A binder for this PaaI family thioesterase from Aeromonas faces two kinds of chemistry side by side: a strand edge whose backbone offers hydrogen bonds, and helices that mix nonpolar side chains with polar ones. The problem is to fit a 76-residue minibinder against both.

Target sequence: RVFLTDERYQGYTGILHGGMTSTLLDAVMTHCLLQQGIKGLTAELTIRFVVPINIGSKIYLSAQIVDQGHGIHRLNAVASVDGVVVAKASAKFIEKKVNDRSFINEE

Starting binder: QPPNTTIFEVDVERLPSGRTRLTITLPDGTVFIVIVPNPDDPNDRYYESEQESNGWRMRAYYDLDRGRHAIDIEPA

The predicted pose of the binder on its target:
């Protein structure tokens, strides 16, 4: 058996690469936090692929904050096509801090 | 919409090159376009794009350390 990840094994079959599905789910959750004024880094991401996503589809991505505290934010996301759930995500984000200007060069 | 909810719409289109075009629409109506390299072509694995629109900056790239594409949408 070849140890291929879903994102690397997805050949050209008219199916959206699973790595892109993961990227989109992470992006919508990250943006959900940004709309709350929170800048978070993805610490954990769990994705369930339910149905393959056909190229040519319109994906409706929905994310929501389900728990927050102590600089930790937990979000869920759902991807759907034509009203059918095609993927689900759960994530933990760690609130980003600016650490003593060690990486800032304002020049 | 509940205040802790975000919605993206993404149109997925196949290009003649075998690449994939993603059209991402944000809740405020801002649109970004991402061209994803063909995952089956090793010469087409690395890509970087940056766009700015309506106060947002989108960066799309292949994150070599994580082995996947990343899309970062941040205030400009």
């Amino acid at each position: 058996r070849v140890f291929l990840t879903d994102e690397r094994y997805q050949g050209y079959t008219g199916i959206l690469h699973g790595g892109m599905t993961s990227t989109l789910l992470d992006a919508v959750m990250t943006h959900c936090l940004l709309q709350q004024g929170i800048k978070g880094l993805t610490a954990e991401l769990t994705i369930r692929f339910v149905v393959p996503i056909n190229i040519g589809s319109k994906i409706y991505l929905s994310a929501q904050i389900v728990d927050q505290g102590h600089g930790i934010h937990r979000l869920n996301a759902v991807a759907s096509v034509d009203g059918v759930v095609v993927a689900k995500a759960s994530a933990k984000f760690i609130e980003k801090k600016v650490n003593d200007r060690s990486f800032i060069n304002e020049e | 919409q509940p205040p802790n909810t975000t919605i993206f719409e993404v149109d997925v289109e196949r290009l003649p090159s075998g690449r994939t075009r993603l059209t991402i629409t944000l809740p405020d109506g801002t649109v970004f376009i991402v061209i994803v390299p063909n995952p089956d072509d090793p010469n087409d694995r690395y890509y970087e794009s940056e766009q700015e629109s309506n106060g947002w900056r989108m960066r799309a790239y292949y994150d070599l350390d994580r082995g996947r594409h990343a899309i970062d949408i941040e205030p400009a």

Initially, the binder's first strand pairs with the target's edge, while its sheet lies against the helices. All structures here are modeled, and every binding outcome is a prediction from those models, not a measurement.

## Trial 1: Positions 9 and 10

In this binder, Glu9→Gln with Val10→Ser is predicted to reduce binding. On the first strand, Gln9 gains contact with target Lys58 and Tyr60, while Ser10 keeps valine's backbone pairing with target Ile59. A hydroxyl against nonpolar target Leu24 is a plausible cost, although neither mutation is tested alone.

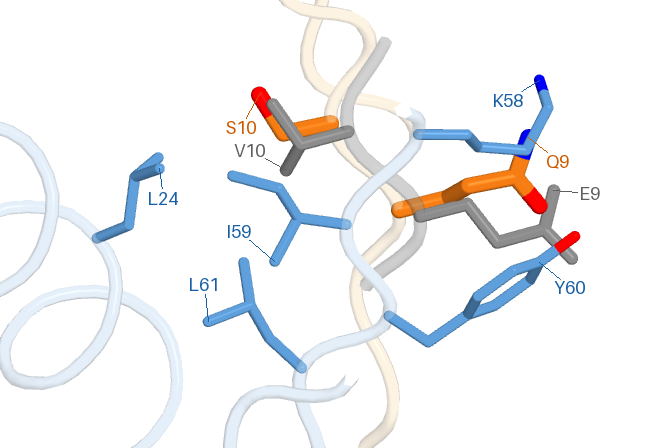
Val10→Ser and Glu9→Gln near target Leu24, Lys58 and Tyr60, with old side chains gray, new ones orange and target residues blue. Only one of the repeated predictions is pictured each time, with dashes for its possible hydrogen bonds; only those that persist from model to model count as bonds in the text.

## Trial 2: Position 40

Consider Asp40→Glu, which is expected to leave binding about the same. This loop aspartate has no stable partner, and the longer glutamate only grazes target Tyr12.

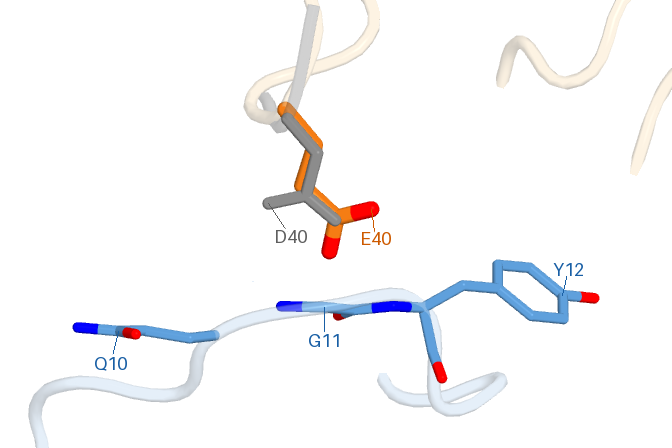
Asp40→Glu near target Tyr12.

## Trial 3: Position 11

For the binder carrying Asp11→Lys, predicted association is on par with the starting design. The first strand loses a salt bridge to target Lys58 but gains a hydrogen bond to the backbone of target Gly56, which may compensate.

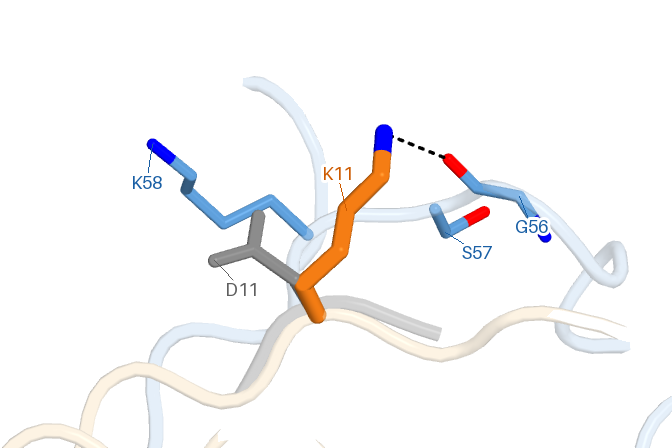
Asp11→Lys near target Gly56 and Lys58.

## Trial 4: Position 8

Carrying Phe8→Ile, the binder forms a stronger predicted interaction and becomes the best design so far. This first-strand residue loses target Ala27 but still meets target Val28, His31 and Leu61. Binder Leu26 and Pro27 now reach target His31, suggesting that a smaller hydrophobe lets its neighbors settle closer. Binder Asp11 meanwhile loses its salt bridge.

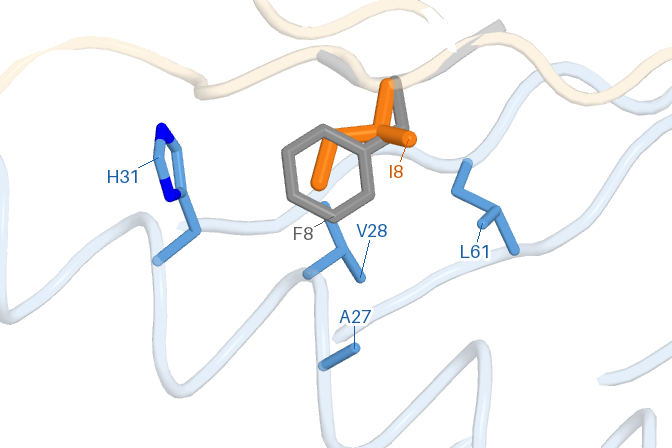
Phe8→Ile among target Ala27, Val28, His31 and Leu61.

## Trial 5: Positions 36 and 61

In this binder, Val36→Ile with Tyr61→Ile boosts predicted binding, and both are carried forward. Position 36, on the third strand, still rests against target Met20, where an extra carbon may improve the nonpolar fit. Position 61, on the fifth, has no lasting target contact before or after. The two contributions cannot be separated.

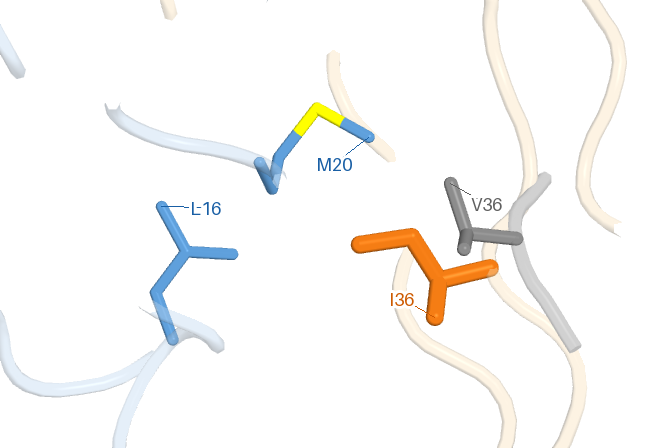
Val36→Ile near target Leu16 and Met20.

## Trial 6: Position 9

Consider Glu9→Trp, which tends to leave modeled binding alone. In the best design so far, Glu9 lies against target Lys58 and Tyr60 and forms a salt bridge with the lysine. Tryptophan keeps both neighbors, its broad ring perhaps offsetting the lost charge pair.

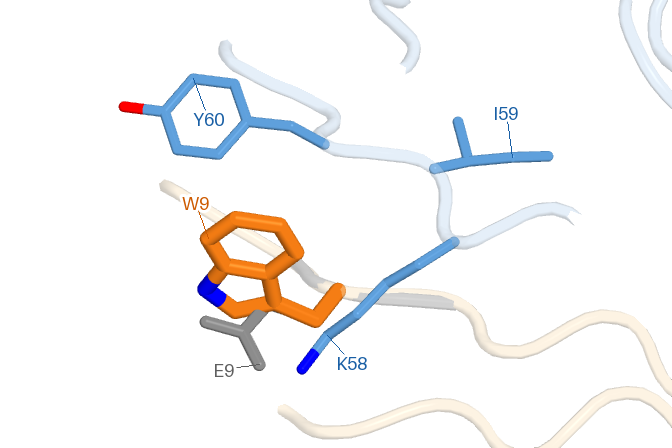
Glu9→Trp beside target Lys58 and Tyr60.

## Trial 7: Position 62

For the binder carrying Tyr62→Val, computed association is favored over the best design so far, and the mutation is kept. This fifth-strand residue largely withdraws from target Met20, while binder His69 gains target His17 and Met20, and the backbone of binder Ile71 hydrogen-bonds to target Thr23. Removing the ring may help the sixth strand seat itself.

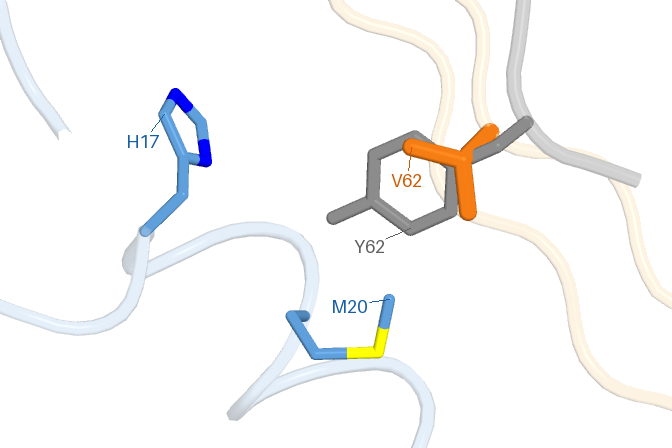
Tyr62→Val near target His17 and Met20.

## Trial 8: Position 69

Carrying His69→Pro, the binder roughly matches the best design so far in predicted affinity. On the sixth strand, proline retains target Gly19 and Met20 but loses target His17. The backbone hydrogen bond to target Thr23 shifts from binder position 71 to 69, apparently an even exchange.

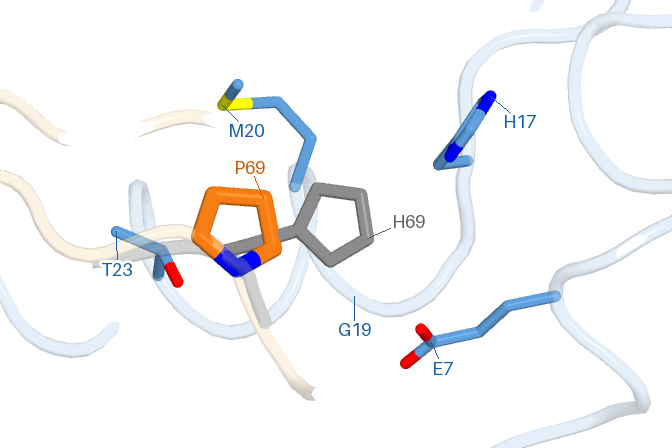
His69→Pro near target His17, Gly19, Met20 and Thr23.

## Trial 9: Positions 8 and 73

In this binder, Ile8→Gly with Ile73→Ala sharply reduces predicted binding. Glycine preserves backbone pairing with target Leu61 but gives up all packing against target Val28, His31 and Leu61. Position 73, on the sixth strand, only skims the target either way, so the emptied space at position 8 is the likelier cause, though it is not isolated.

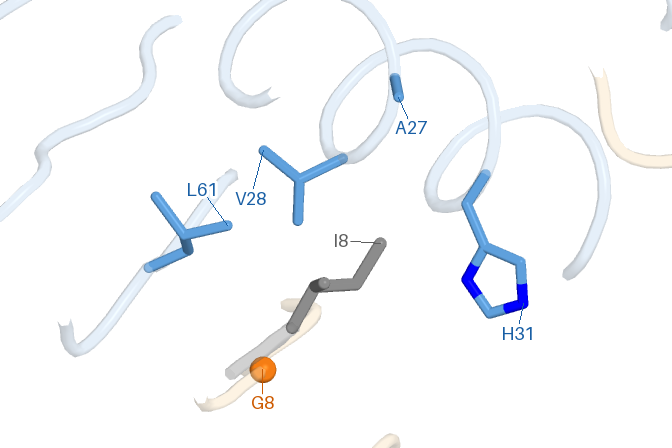
Ile8→Gly among target Val28, His31 and Leu61.

## Trial 10: Position 14

Consider Arg14→Gln, which leaves predicted binding essentially unchanged. The first-strand arginine leans on target Ile55, whereas glutamine hardly reaches it, suggesting that this contact contributes little.

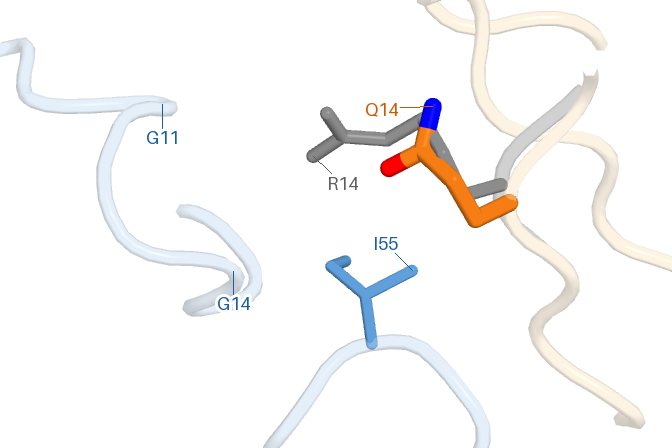
Arg14→Gln near target Ile55.

## Trial 11: Positions 8 and 26

For the binder carrying Ile8→Thr and Leu26→Asp, modeled association is disfavored relative to the best design so far. Threonine holds target Leu61 but loses target Val28 and His31. The second-strand aspartate and neighboring binder Pro27 also retreat from that histidine. Both mutations put polar groups into a packed patch, and either could be responsible.

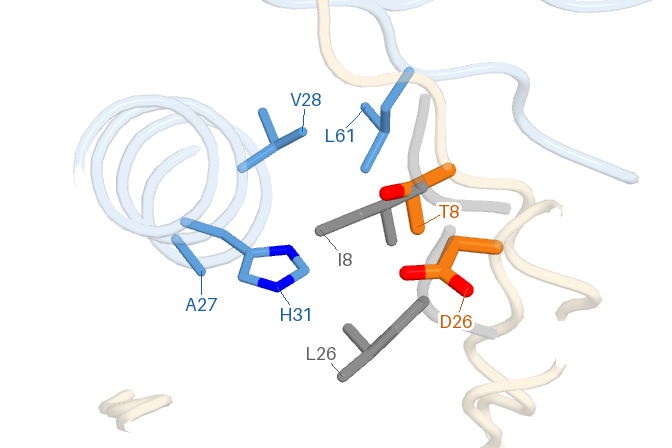
Ile8→Thr and Leu26→Asp near target Val28, His31 and Leu61.

## Trial 12: Positions 6 and 69

Carrying Thr6→Val and His69→Pro, the binder forms a predicted interaction comparable to that of the best design so far. On the first strand, valine keeps target Cys32 and Ala63 but loses target His31 and the hydrogen bond to target Gln35. Proline repeats its earlier exchange. The threonine hydroxyl thus seems dispensable.

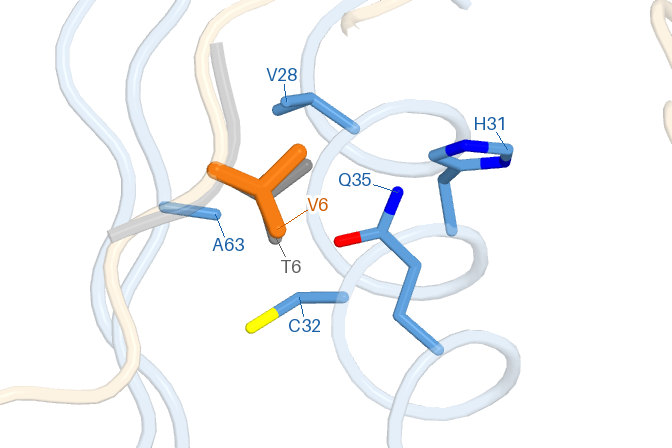
Thr6→Val near target His31, Cys32, Gln35 and Ala63.

## Trial 13: Position 11

In this binder, Asp11→Pro does not appreciably alter computed binding. Proline rests on target Lys58, which aspartate now only brushes, while binder Val10 loses target Leu24. Proline often disrupts strands, but here the neighboring backbone bonds to the target survive.

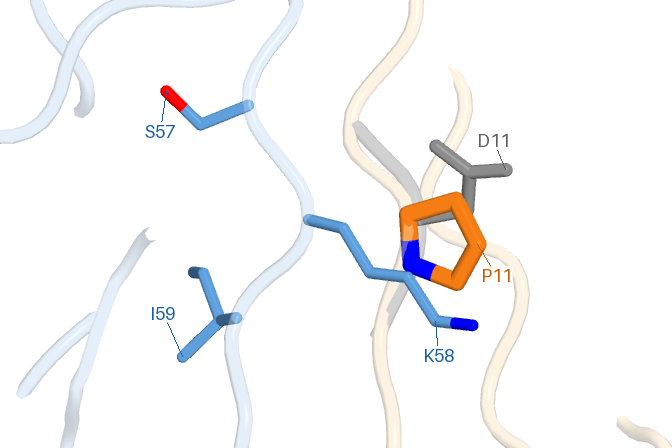
Asp11→Pro beside target Ser57, Lys58 and Ile59.

## Trial 14: Position 10

Consider Val10→Trp, which greatly worsens predicted binding. Tryptophan keeps target Leu24 and adds packing against target Ile59 and Leu61, but binder Val12 and Thr20 lose target Ile59 and Ile55, respectively. The bulky ring probably wedges its neighbors away: more contact at one residue need not improve the whole interface.

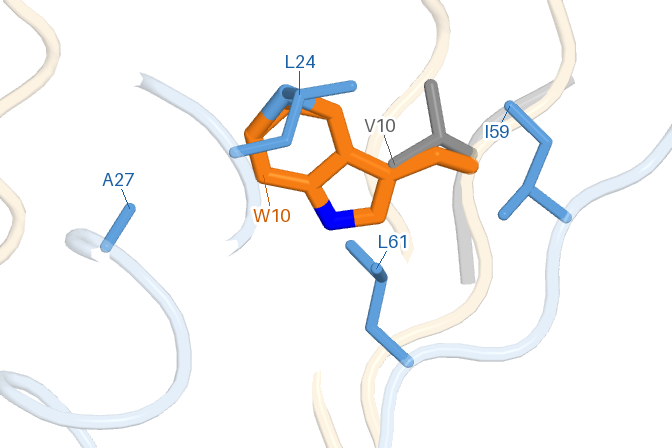
Val10→Trp among target Leu24, Ile59 and Leu61.

## Trial 15: Position 71

For the binder carrying Ile71→Tyr, predicted association is weaker than for the best design so far. Tyrosine stays against target Thr23 and reaches target Ala27, but its backbone no longer hydrogen-bonds to the threonine. The ring may be too large for the sixth strand to sit snugly on this helix.

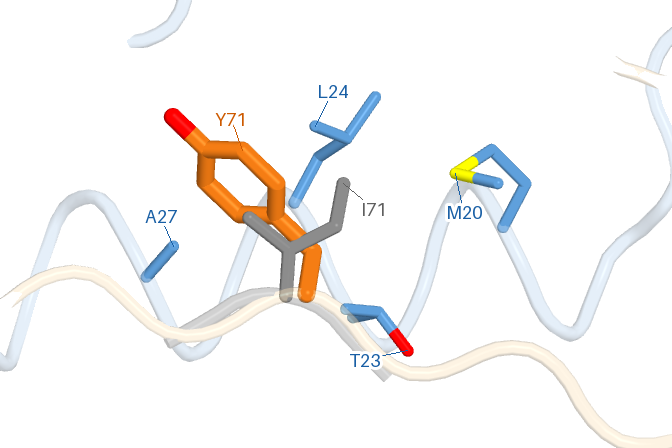
Ile71→Tyr near target Thr23 and Ala27.

## Trial 16: Positions 39 and 74

Carrying Pro39→Ser and Glu74→Tyr, the binder is expected to bind about as strongly as the best design so far. Loop position 39 has no persistent partner with either residue. Sixth-strand position 74 trades a salt bridge with target Lys39 for a glancing contact with target Leu34, suggesting that the charge pair is expendable.

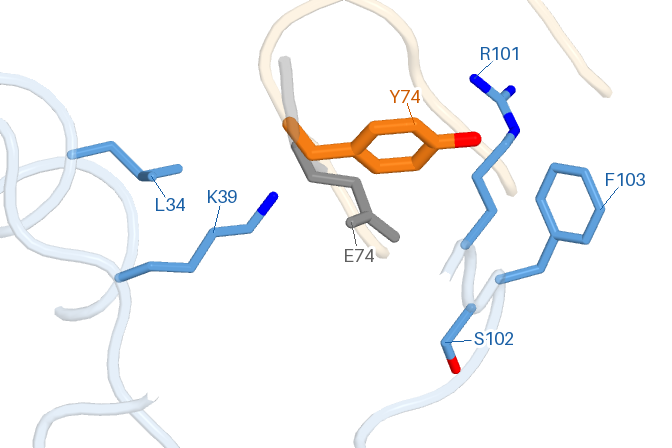
Glu74→Tyr near target Leu34 and Lys39.

## Trial 17: Position 11

In this binder, Asp11→Val makes little difference to predicted binding. Valine suits a strand and contacts target Lys58 more fully than aspartate. Binder Ile71 loses its hydrogen bond to target Thr23 here too, so that loss alone probably does not explain trial 15.

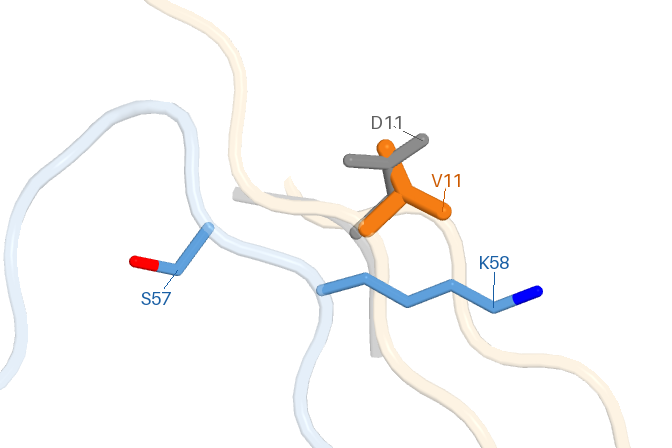
Asp11→Val beside target Ser57 and Lys58.

## Trial 18: Position 69

Consider His69→Arg, which leaves computed binding much as it is. Arginine covers target His17, Gly19 and Met20 as histidine does, and its backbone takes over the bond to target Thr23 from binder Ile71. The similar contacts may explain the similar result.

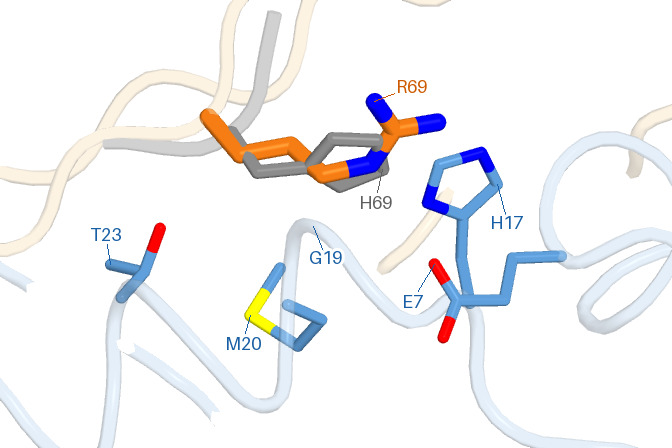
His69→Arg near target His17, Gly19, Met20 and Thr23.

## Trial 19: Position 40

For the binder carrying Asp40→Lys, predicted association is level with the best design so far. Unlike aspartate, lysine lies against target Tyr12, yet neither this contact nor the reversed charge brings an evident benefit.

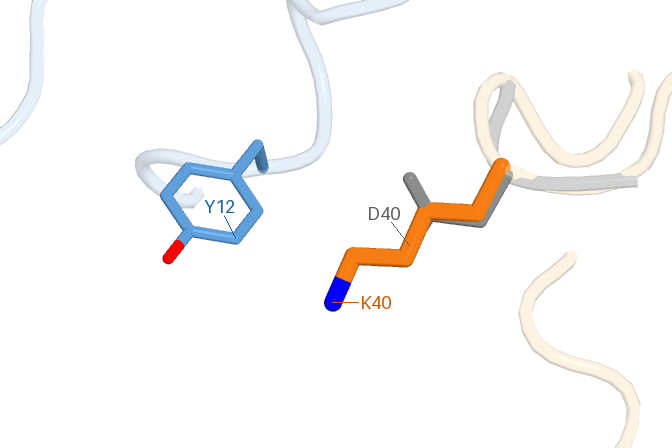
Asp40→Lys beside target Tyr12.

## What the target asks of a binder

The best design overall combines Phe8→Ile, Val36→Ile, Tyr61→Ile and Tyr62→Val. It is predicted to bind far better than the starting design, with a confidently modeled interface.

Final binder: QPPNTTIIEVDVERLPSGRTRLTITLPDGTVFIVIIPNPDDPNDRYYESEQESNGWRMRAIVDLDRGRHAIDIEPA

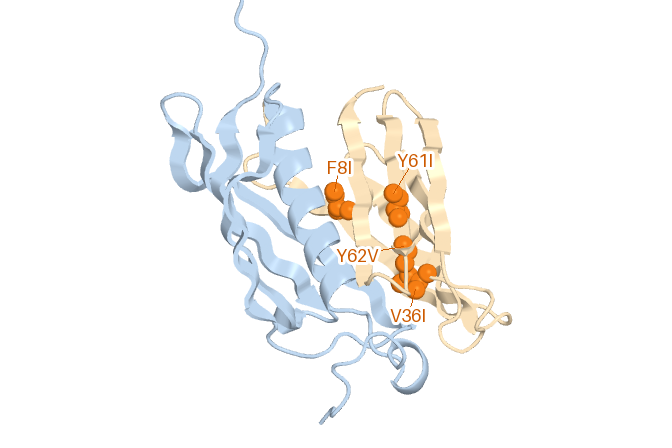
The final complex, with the target pale blue, the binder pale orange and side chains that differ from the start as orange spheres.

The predictions favor a first strand that pairs with the target's edge through the backbone of binder positions 6, 8, 10 and 12, with moderately sized, branched hydrophobes facing the helices. Binder Ile8 fits target Val28, His31 and Leu61, with binder Leu26 alongside, and binder Val10 meets target Leu24. Across the sheet, binder Ile36 and Ile71 cover target Met20 and Thr23, respectively, and valine is preferred to tyrosine at binder position 62.

The models tolerate varied chemistry at binder positions 11, 40 and 69, and none of the salt bridges tested appears essential. They disfavor the aromatic residues tried at binder positions 8, 10 and 71. Paired mutations also suggest avoiding glycine at position 8 and small polar side chains at 8, 10 and 26. The pattern they favor is nonpolar packing that fills the available space without crowding its neighbors.